A nanobody against magnesium-dependent phosphatase 1

The target was magnesium-dependent phosphatase 1 from Acanthoscelides obtectus, possibly just one domain of it, and the site combined loops with neighboring helical surface.

Target sequence: METRLKLIAFDLDYTLWPFRLDTDVVAPFQKRSNGNIVDSKGTKLNCYHEVPGILKSLDEDGFILAIVSRIAKTKAARQLLEIIGWDSFFSFKEIYPGHKSLHFQRIKDQSKIDYHEMLFFDDEHLLTIL

Starting nanobody: QVQLQESGGGLVQAGGSLRLSCAASGTLSNVLSLGWYRQAPGKEREFVAAILPNGKIVYADSVKGRFTISRDNAKNTVYLQMNSLKPEDTAVYYCAVILETEEENGYTEYWGQGTQVTVSS

Structure prediction before any mutation:
């Protein structure tokens, strides 16, 4: 019997955006009238241009999307997701330090999706959640 | 600063019980997670049980029904009662806490040094 994927989880740093939120930028963030997103020091945030299309496509295909991230500045990460316009794609946003096994356990408990029906993307590899 | 000290580990026969304790030195305010993890030789560290905000408790599937997490706020201590122990529960057990920082929008994690639990068949 083949396992059907139901949930796709993403890291944030170097997965959805090309920087480390805790160290490389300074919250809060804002969207300028020209559409640029900047941090509190005026640094322009460059996002991966492919990501919006990927998230939209996966959402339209019926996947449940989640964030699994060890970012310590949790409110800043959530604010950035809102300002970029990606927050509504994600049914689960587990953003806090610690070992990711808690993040995945919380998602499993809330979604009722088994680990072998989950896929996790980060900047280094594709992982099947076990 | 918070320091965590585990105790209560040891050698026990399969089917037996142990109670682990984790004493915290320092203020535990605005706790996102207070709980236990374990690491068997050659394996990744894995979640066991935690107390979350509003008293919510989460267990790993492998320990549900056998382990009970509890907290004594007066003693600043979290406990893990482990019943019906199996050889596969053999691991170093770590206490960990994730606290919201007072300076806003951030969290800090603290870990104990671990206590060995060995379950013999």
């Amino acid at each position: 019997m083949e396992t059907r994927l139901k949930l796709i989880a993403f890291d944030l740093d170097y997965t959805l955006w090309p920087f480390r939120l805790d160290t490389d930028v300074v919250a809060p963030f804002q969207k300028r009238s020209n559409g640029n997103i900047v941090d509190s020091k005026g640094t322009k945030l460059n996002c991966y241009h492919e990501v919006p299309g990927i998230l939209k496509s996966l959402d339209e295909d019926g996947f449940i999307l989640a964030i699994v991230s060890r970012i310590a500045k949790t409110k800043a990460a959530r604010q950035l997701l809102e300002i970029i316009g990606w927050d509504s794609f994600f049914s689960f946003k587990e953003i806090y330090p610690g070992h990711k096994s808690l993040h995945f356990q919380r998602i499993k408990d809330q979604s009722k999706i088994d680990y072998h029906e989950m896929l996790f993307f980060d900047d280094e590899h594709l992982l099947t959640i076990l | 600063q918070v320091q965590l000290q585990e105790s209560g580990g040891g050698l026990v026969q399969a089917g037996g019980s142990l109670r682990l304790s984790c004493a915290a030195s320092g203020t535990l305010s605005n706790v996102l997670s207070l709980g236990w993890y374990r690491q068997a030789p050659g394996k990744e560290r894995e979640f066991v049980a935690a107390i979350l905000p509003n008293g919510k408790i989460v267990y790993a599937d492998s320990v549900k029904g056998r382990f009970t997490i509890s907290r004594d706020n007066a003693k600043n201590t979290v406990y893990l009662q482990m019943n019906s122990l199996k050889p596969e529960d053999t691991a170093v057990y770590y206490c960990a806490v994730i606290l919201e920082t007072e300076e806003e929008n951030g969290y800090t994690e603290y870990w104990g040094q671990g206590t060995q639990v060995t379950v013999s068949s």

On the target, the site took in Ala72 to Lys75, a loop from Tyr96 to His99, and a helix bearing Ser101, Leu102, Gln105, Arg106, Lys108 and Asp109. The nanobody met Ala72 to Lys75 with CDR3, the loop with CDR1, CDR3 and its framework, and the helix with its framework and CDR2. Numbering is sequential along each chain and follows no antibody scheme.

Each trial was compared with its parent, the best design up to that point. All structures and effects on binding were computed rather than measured, and may be mistaken.

1. V58S scored above the starting design and was carried forward. In CDR2, Val58 had only grazed target Gln105 and Asp109, whereas serine hydrogen-bonded to Asp109. A small hydroxyl probably suited that carboxylate better than a methyl group did. Binder Tyr59 also gained a backbone hydrogen bond to target Gln105, and binder Ile98 and Tyr107 came to rest against target Tyr96. Target Arg106 lost its packing with binder Leu52 but was relieved of the nearby positive charge of binder Lys56, while binder Asp61 gave up a hydrogen bond to target Gln105.

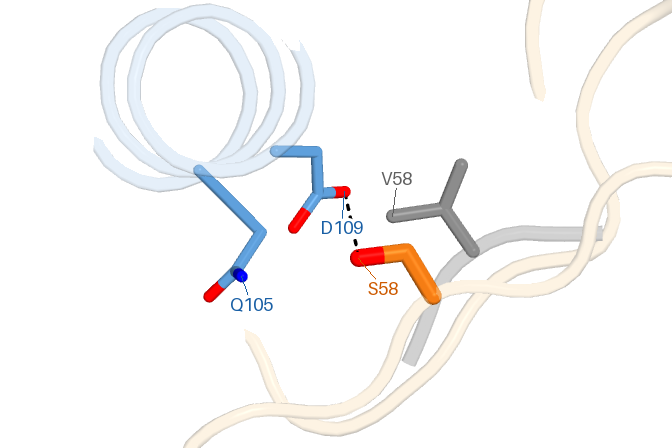
V58S beside target Gln105 and Asp109, with the old side chain in gray, the new one in orange and target residues in blue. Throughout, dashed lines are the polar contacts of just the one model drawn; some don't hold up in repeat predictions, and the text doesn't count them.

2. I98L was predicted to destabilize the complex greatly. Ile98 of CDR3 had packed against target Tyr96, and with leucine there the nanobody could not be placed reliably. The two side chains match in size and are both hydrophobic, so the position of the branch may have been what mattered.

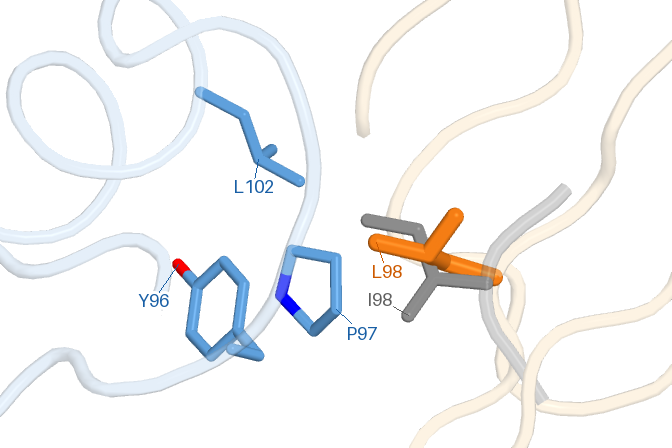
I98L with target Tyr96, Pro97 and Leu102.

3. Y107V scored far below the parent. Binder Tyr107 had lain against target Thr74, Tyr96 and Pro97 while its backbone hydrogen-bonded to that of Ala72. The variant had no well-defined binding mode. Valine was presumably too short to bridge these two stretches of the target as the aromatic ring had.

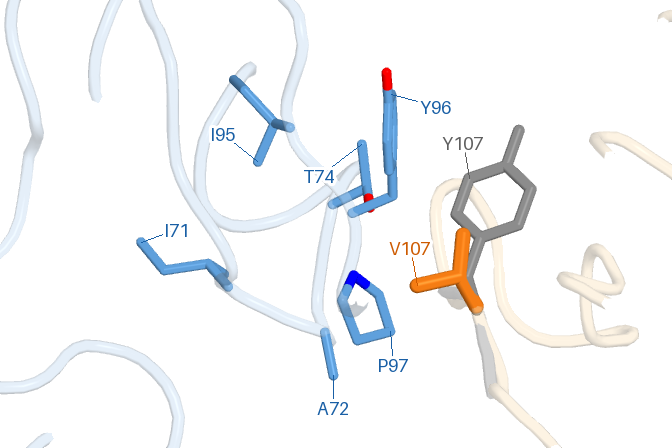
Y107V laid onto the parent's pose, with target Ala72, Thr74, Tyr96 and Pro97.

4. With L52V/G106P/E109S, the modelled interface deteriorated sharply, leaving no trustworthy pose. Binder Leu52 and Gly106 had made only glancing contacts, but Glu109 had packed against target Pro97 and hydrogen-bonded to the Gly98 backbone. Serine may have lacked the reach for that bond, or proline may have distorted CDR3; the effects could not be separated.

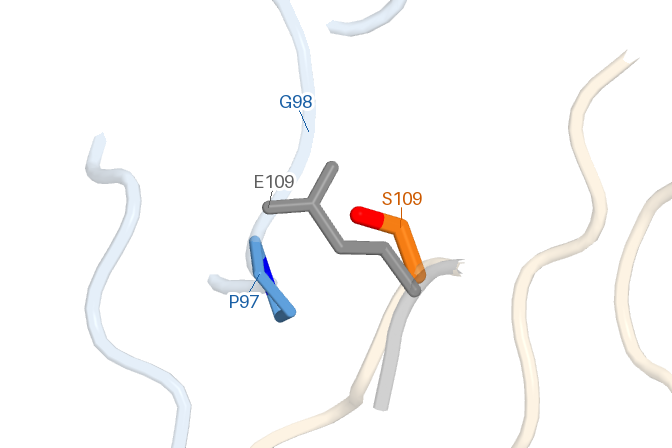
E109S on the parent's pose, beside target Pro97 and Gly98.

5. S33V/Y59G/I98T was expected to be a much weaker binder, and its placement was uncertain. In the parent, Ser33 had brushed target Leu102, the Tyr59 backbone had bonded to target Gln105, and Ile98 had leaned on target Tyr96. Threonine kept isoleucine's branching but was smaller and more polar, and glycine may have loosened CDR2. Any of the three changes could have contributed.

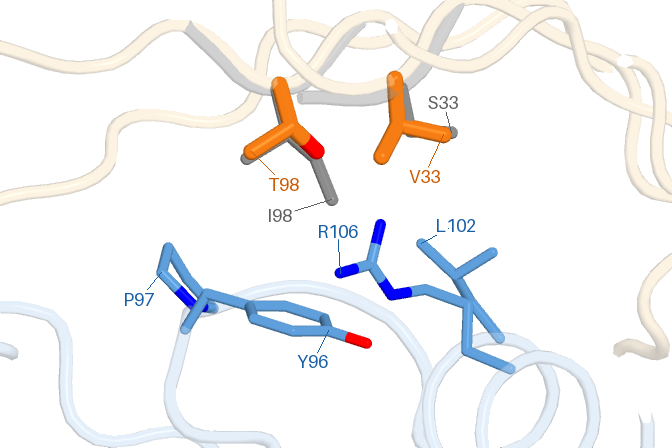
I98T and S33V on the parent's pose, with target Tyr96, Pro97, Leu102 and Arg106.

6. L32I/I98V/N105F was computed to be highly unfavorable. Binder Leu32 and Ile98 had both contacted target Tyr96, and binder Asn105 had rested against target Lys75. No convincing complex emerged. Reshaping two neighbors of the same ring plausibly spoiled its fit, although the bulky phenylalanine could also have been responsible.

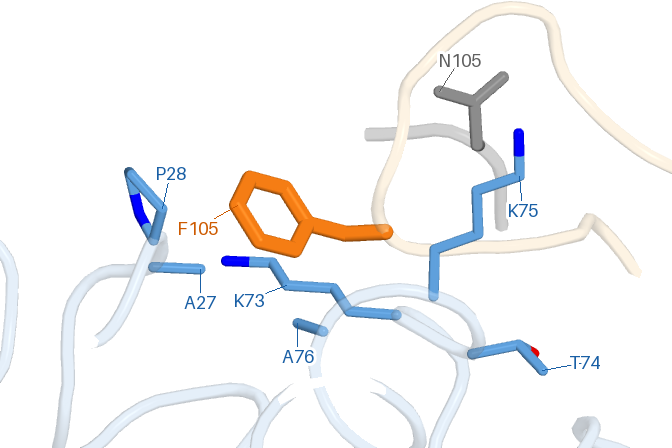
N105F superimposed on the parent's pose, near target Lys73, Thr74 and Lys75.

7. E104D/Y107I/E109I scored far below the parent and could not be positioned with confidence. Binder Glu104 had scarcely reached target Lys75, so the isoleucines were the likelier causes. One removed the ring that spanned target Thr74, Tyr96 and Pro97, and the other had no polar group to offer the target Gly98 backbone.

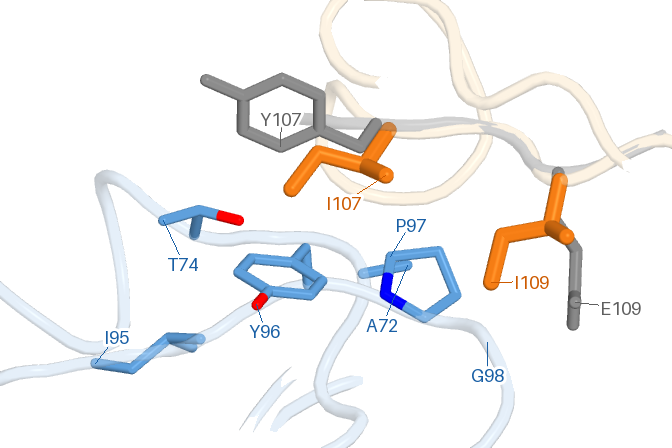
Y107I and E109I on the parent's pose, with target Ala72, Thr74 and Tyr96 to Gly98.

8. P53Y/Y107F/E109D was predicted to destabilize the complex substantially. The pose shifted, and binder Tyr53, replacing a proline that had hardly met the target, packed along the helix and hydrogen-bonded to target Asp109 and the Gln105 and Arg106 backbones. Binder Phe107 lay against target Tyr96 and Arg106, without tyrosine's contacts to Ala72, Thr74 and Pro97. Binder Asp109 retained target Pro97 but lacked the Gly98 bond, and binder Leu32 left target Tyr96 for the helix. The gains on the helix apparently did not repay the losses on the loops.

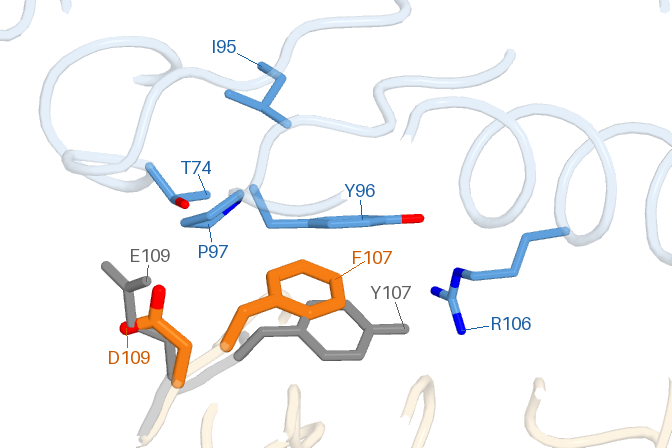
Y107F and E109D, with the parent laid onto the new pose, near target Thr74, Tyr96, Pro97 and Arg106.

9. With E104G/G106E/E109D, the modelled interface improved, and all three changes joined V58S in the parent. Binder Gly104 made a backbone hydrogen bond to target Lys75, which glutamate had only skimmed. Binder Glu106 packed against target Ala72 and Lys73, where glycine had offered little. Binder Asp109 preserved the contact with target Pro97 and the bond to the Gly98 backbone, and added packing against Gly98. A more flexible backbone, an acid near a lysine and a shorter side chain against the loop may each have helped, but none was tested alone.

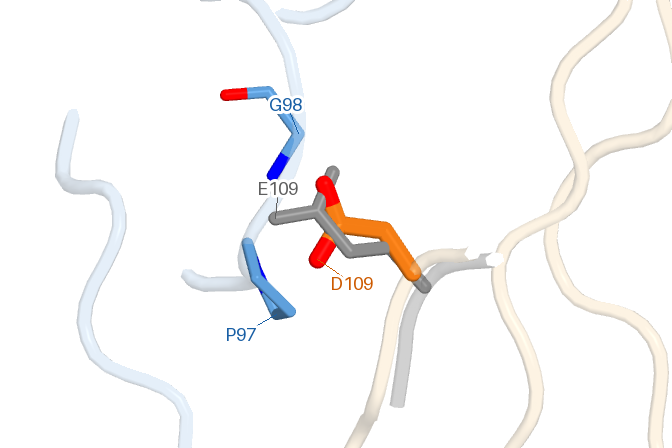
E109D beside target Pro97 and Gly98.

10. L32E/E106G/Y107F scored far below the new parent. In a shifted pose, binder Glu32 lacked leucine's packing against target Tyr96, binder Gly106 made no consistent contact, and binder Phe107 merely brushed target His99. Other contacts with target Gly98, His99 and Gln105 were lost too. A charge at a hydrophobic contact was one plausible cause. Both variants containing Y107F had moved, which hinted at a role for the tyrosine hydroxyl without establishing one.

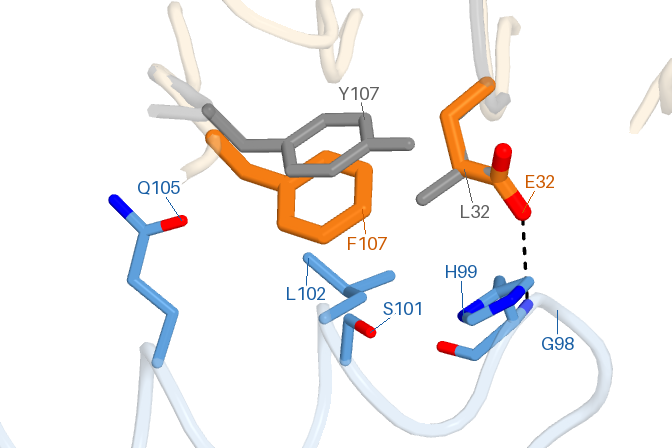
Y107F and L32E, with the parent laid onto the new pose, near target Gly98, His99 and Leu102.

11. S33L/I98W/Y107L was computed to be strongly unfavorable. The nanobody adopted a different pose, in which its Leu33 packed against target Tyr96 and Pro97. Binder Trp98 reached beyond isoleucine's partner, target Tyr96, to contact Pro97 and hydrogen-bond to Thr74 and the Ala72 backbone. Binder Leu107 held only Tyr96 of the tyrosine's former partners. Tryptophan seemed to have taken over the patch used by Tyr107, at the expense of the original arrangement.

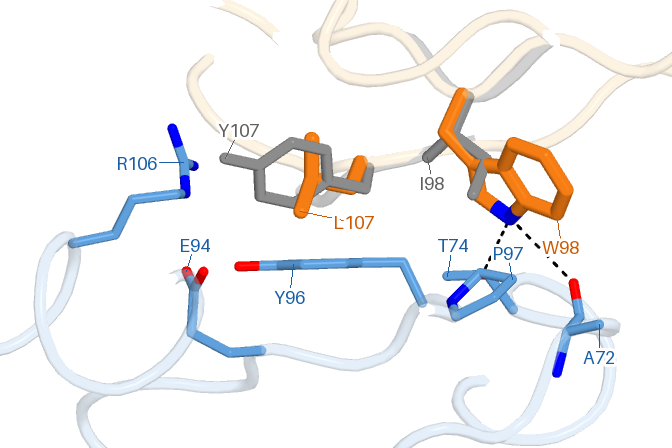
Y107L and I98W, with the parent laid onto the new pose, among target Ala72, Thr74, Tyr96 and Pro97.

12. Y59Q/T108W/D109Q was expected to be a far weaker binder, and no dependable pose was found. Binder Tyr59 had bonded to target Gln105 through its backbone, which glutamine could in principle also do. The trouble more likely lay beside target Pro97 and Gly98, where a large indole replaced the lightly touching binder Thr108 and a longer, neutral amide replaced the closely fitted binder Asp109.

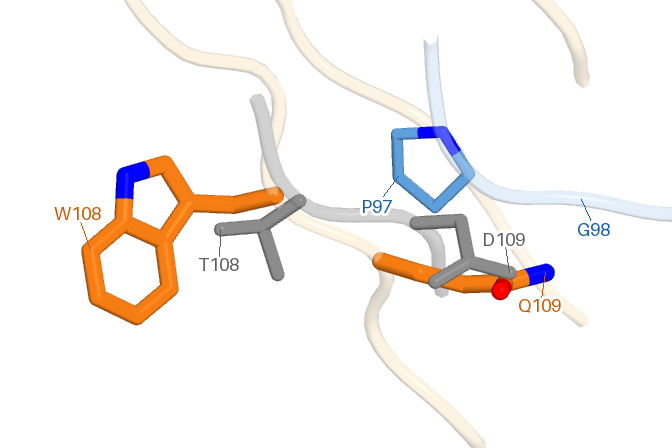
D109Q and T108W with target Pro97 and Gly98.

13. S58R/E100F/E106R was predicted to destabilize the complex severely, leaving its geometry unresolved. Binder Ser58 had bonded to target Asp109, and arginine, though complementary in charge, may have been too large there. The other changes removed binder acids near target Lys75 and Lys73, and put a positive charge near the latter, so electrostatics may also have contributed.

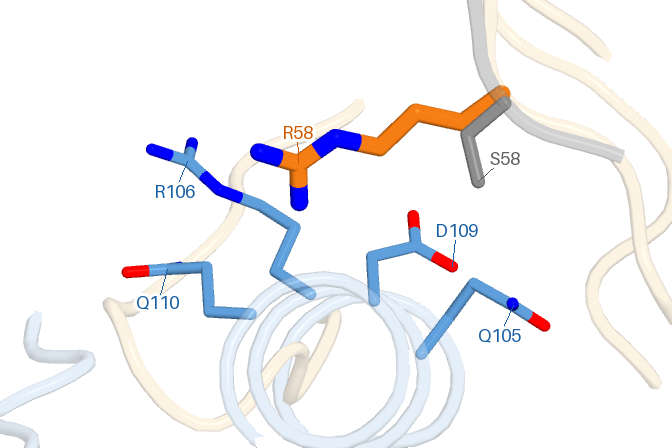
S58R on the parent's pose, with target Gln105, Arg106 and Asp109.

14. L32P scored far below the parent. Leu32 of CDR1 had packed against target Tyr96, and the proline variant found no clear seat on the target. Proline has less reach and constrains the backbone, so it may have both uncovered the ring and bent CDR1.

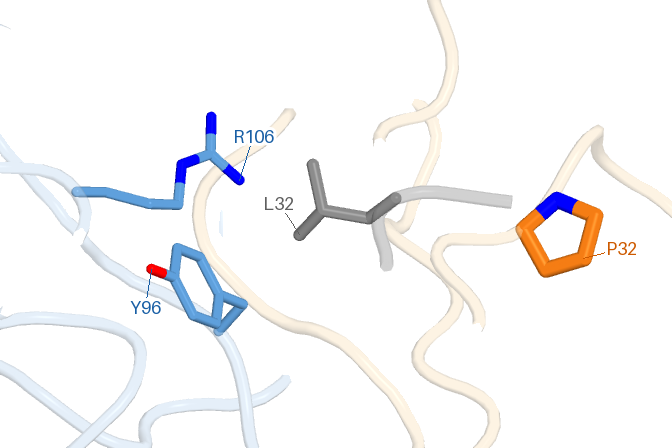
L32P overlaid on the parent's pose, beside target Tyr96 and Arg106.

15. After L52A/E106D/Y107D, the modelled interface deteriorated drastically, with no credible pose remaining. Binder Leu52 had been peripheral, and E106D shortened a side chain lying on target Ala72 and Lys73. Given the result for Y107V, replacing the binder's aromatic ring with a small acid was probably damaging enough, though this trial did not isolate it.

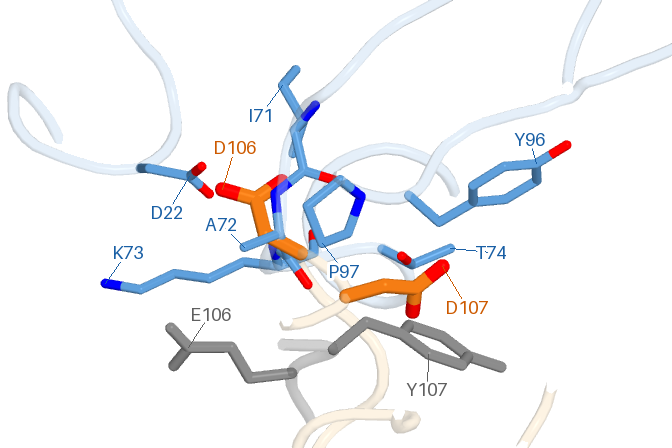
Y107D and E106D on the parent's pose, with target Ala72 to Thr74, Tyr96 and Pro97.

16. S58D was computed to be very unfavorable, and the nanobody's position became uncertain. The serine hydroxyl had hydrogen-bonded to target Asp109. Aspartate would normally be unable to donate that bond and would bring two negative charges together, a likely explanation for the loss.

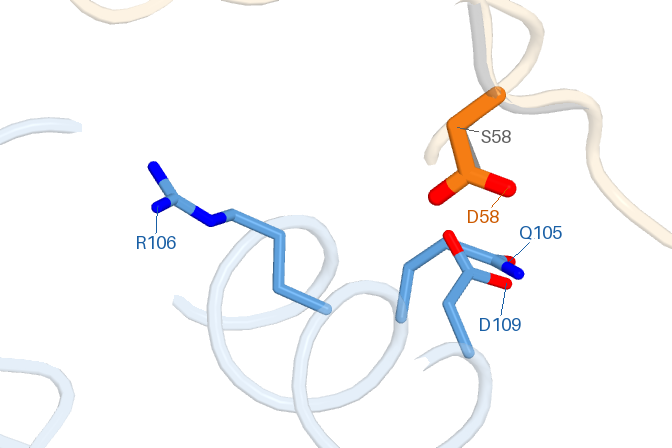
S58D on the parent's pose, near target Gln105, Arg106 and Asp109.

17. T108V was expected to give a much weaker binder, and yielded no reliable complex. Binder Thr108 had made only marginal contact with target Pro97, so the contacts did not explain the result. Since valine has nearly the same shape, the threonine hydroxyl may have supported the conformation of CDR3.

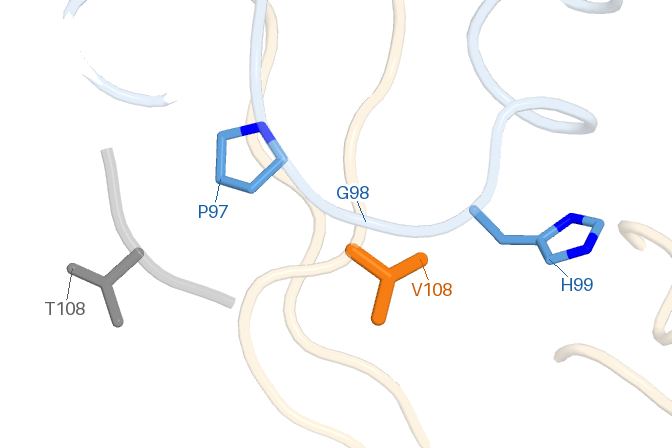
T108V laid onto the parent's pose, with target Pro97, Gly98 and His99.

18. Y59L scored about level with the parent and was not kept. Binder Tyr59 had made a backbone hydrogen bond to target Gln105, whereas leucine only grazed that residue. Neither the ring nor that bond appeared to be essential.

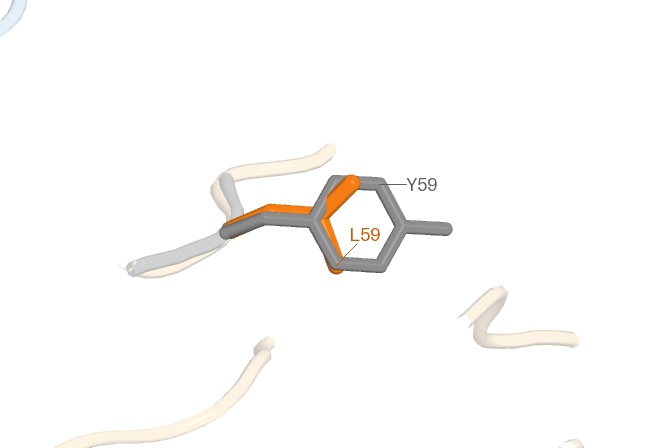
Y59L, with no target residue close enough to be drawn.

The best design was the one from trial 9, carrying V58S/E104G/G106E/E109D. It scored far above the starting nanobody, and its interface was predicted with confidence.

Final sequence: QVQLQESGGGLVQAGGSLRLSCAASGTLSNVLSLGWYRQAPGKEREFVAAILPNGKISYADSVKGRFTISRDNAKNTVYLQMNSLKPEDTAVYYCAVILETEEGNEYTDYWGQGTQVTVSS

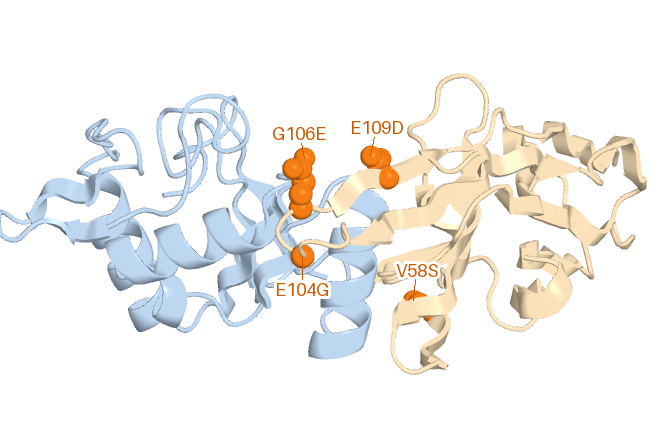
The final complex, with the target in pale blue, the binder in pale orange and the side chains that differ from the start as orange spheres.

The predictions favored a binder that surrounded target Tyr96 with closely fitted hydrophobic side chains: leucine at 32, isoleucine at 98 and tyrosine at 107, the last also reaching target Ala72, Thr74 and Pro97. Elsewhere in CDR3 they favored keeping Thr108 and, as a set, Gly104, Glu106 and Asp109. Against the helix, they preferred a small hydrogen-bond donor at binder position 58, facing target Asp109. The framework supplied contacts that were never varied: binder Tyr37, Arg45 and Trp111 around target His99, binder Phe47 against target Ser101, Leu102 and Gln105, and a salt bridge from binder Asp61 to target Lys108.

Binder position 59 tolerated leucine, but the predictions argued against an acid at 58, proline at 32, a small side chain at 107, and even the conservative-looking I98L and T108V. Variants that gained contacts while moving the nanobody scored poorly, so the favored approach was to preserve the packing around target Tyr96 and refine the polar contacts on either side of it.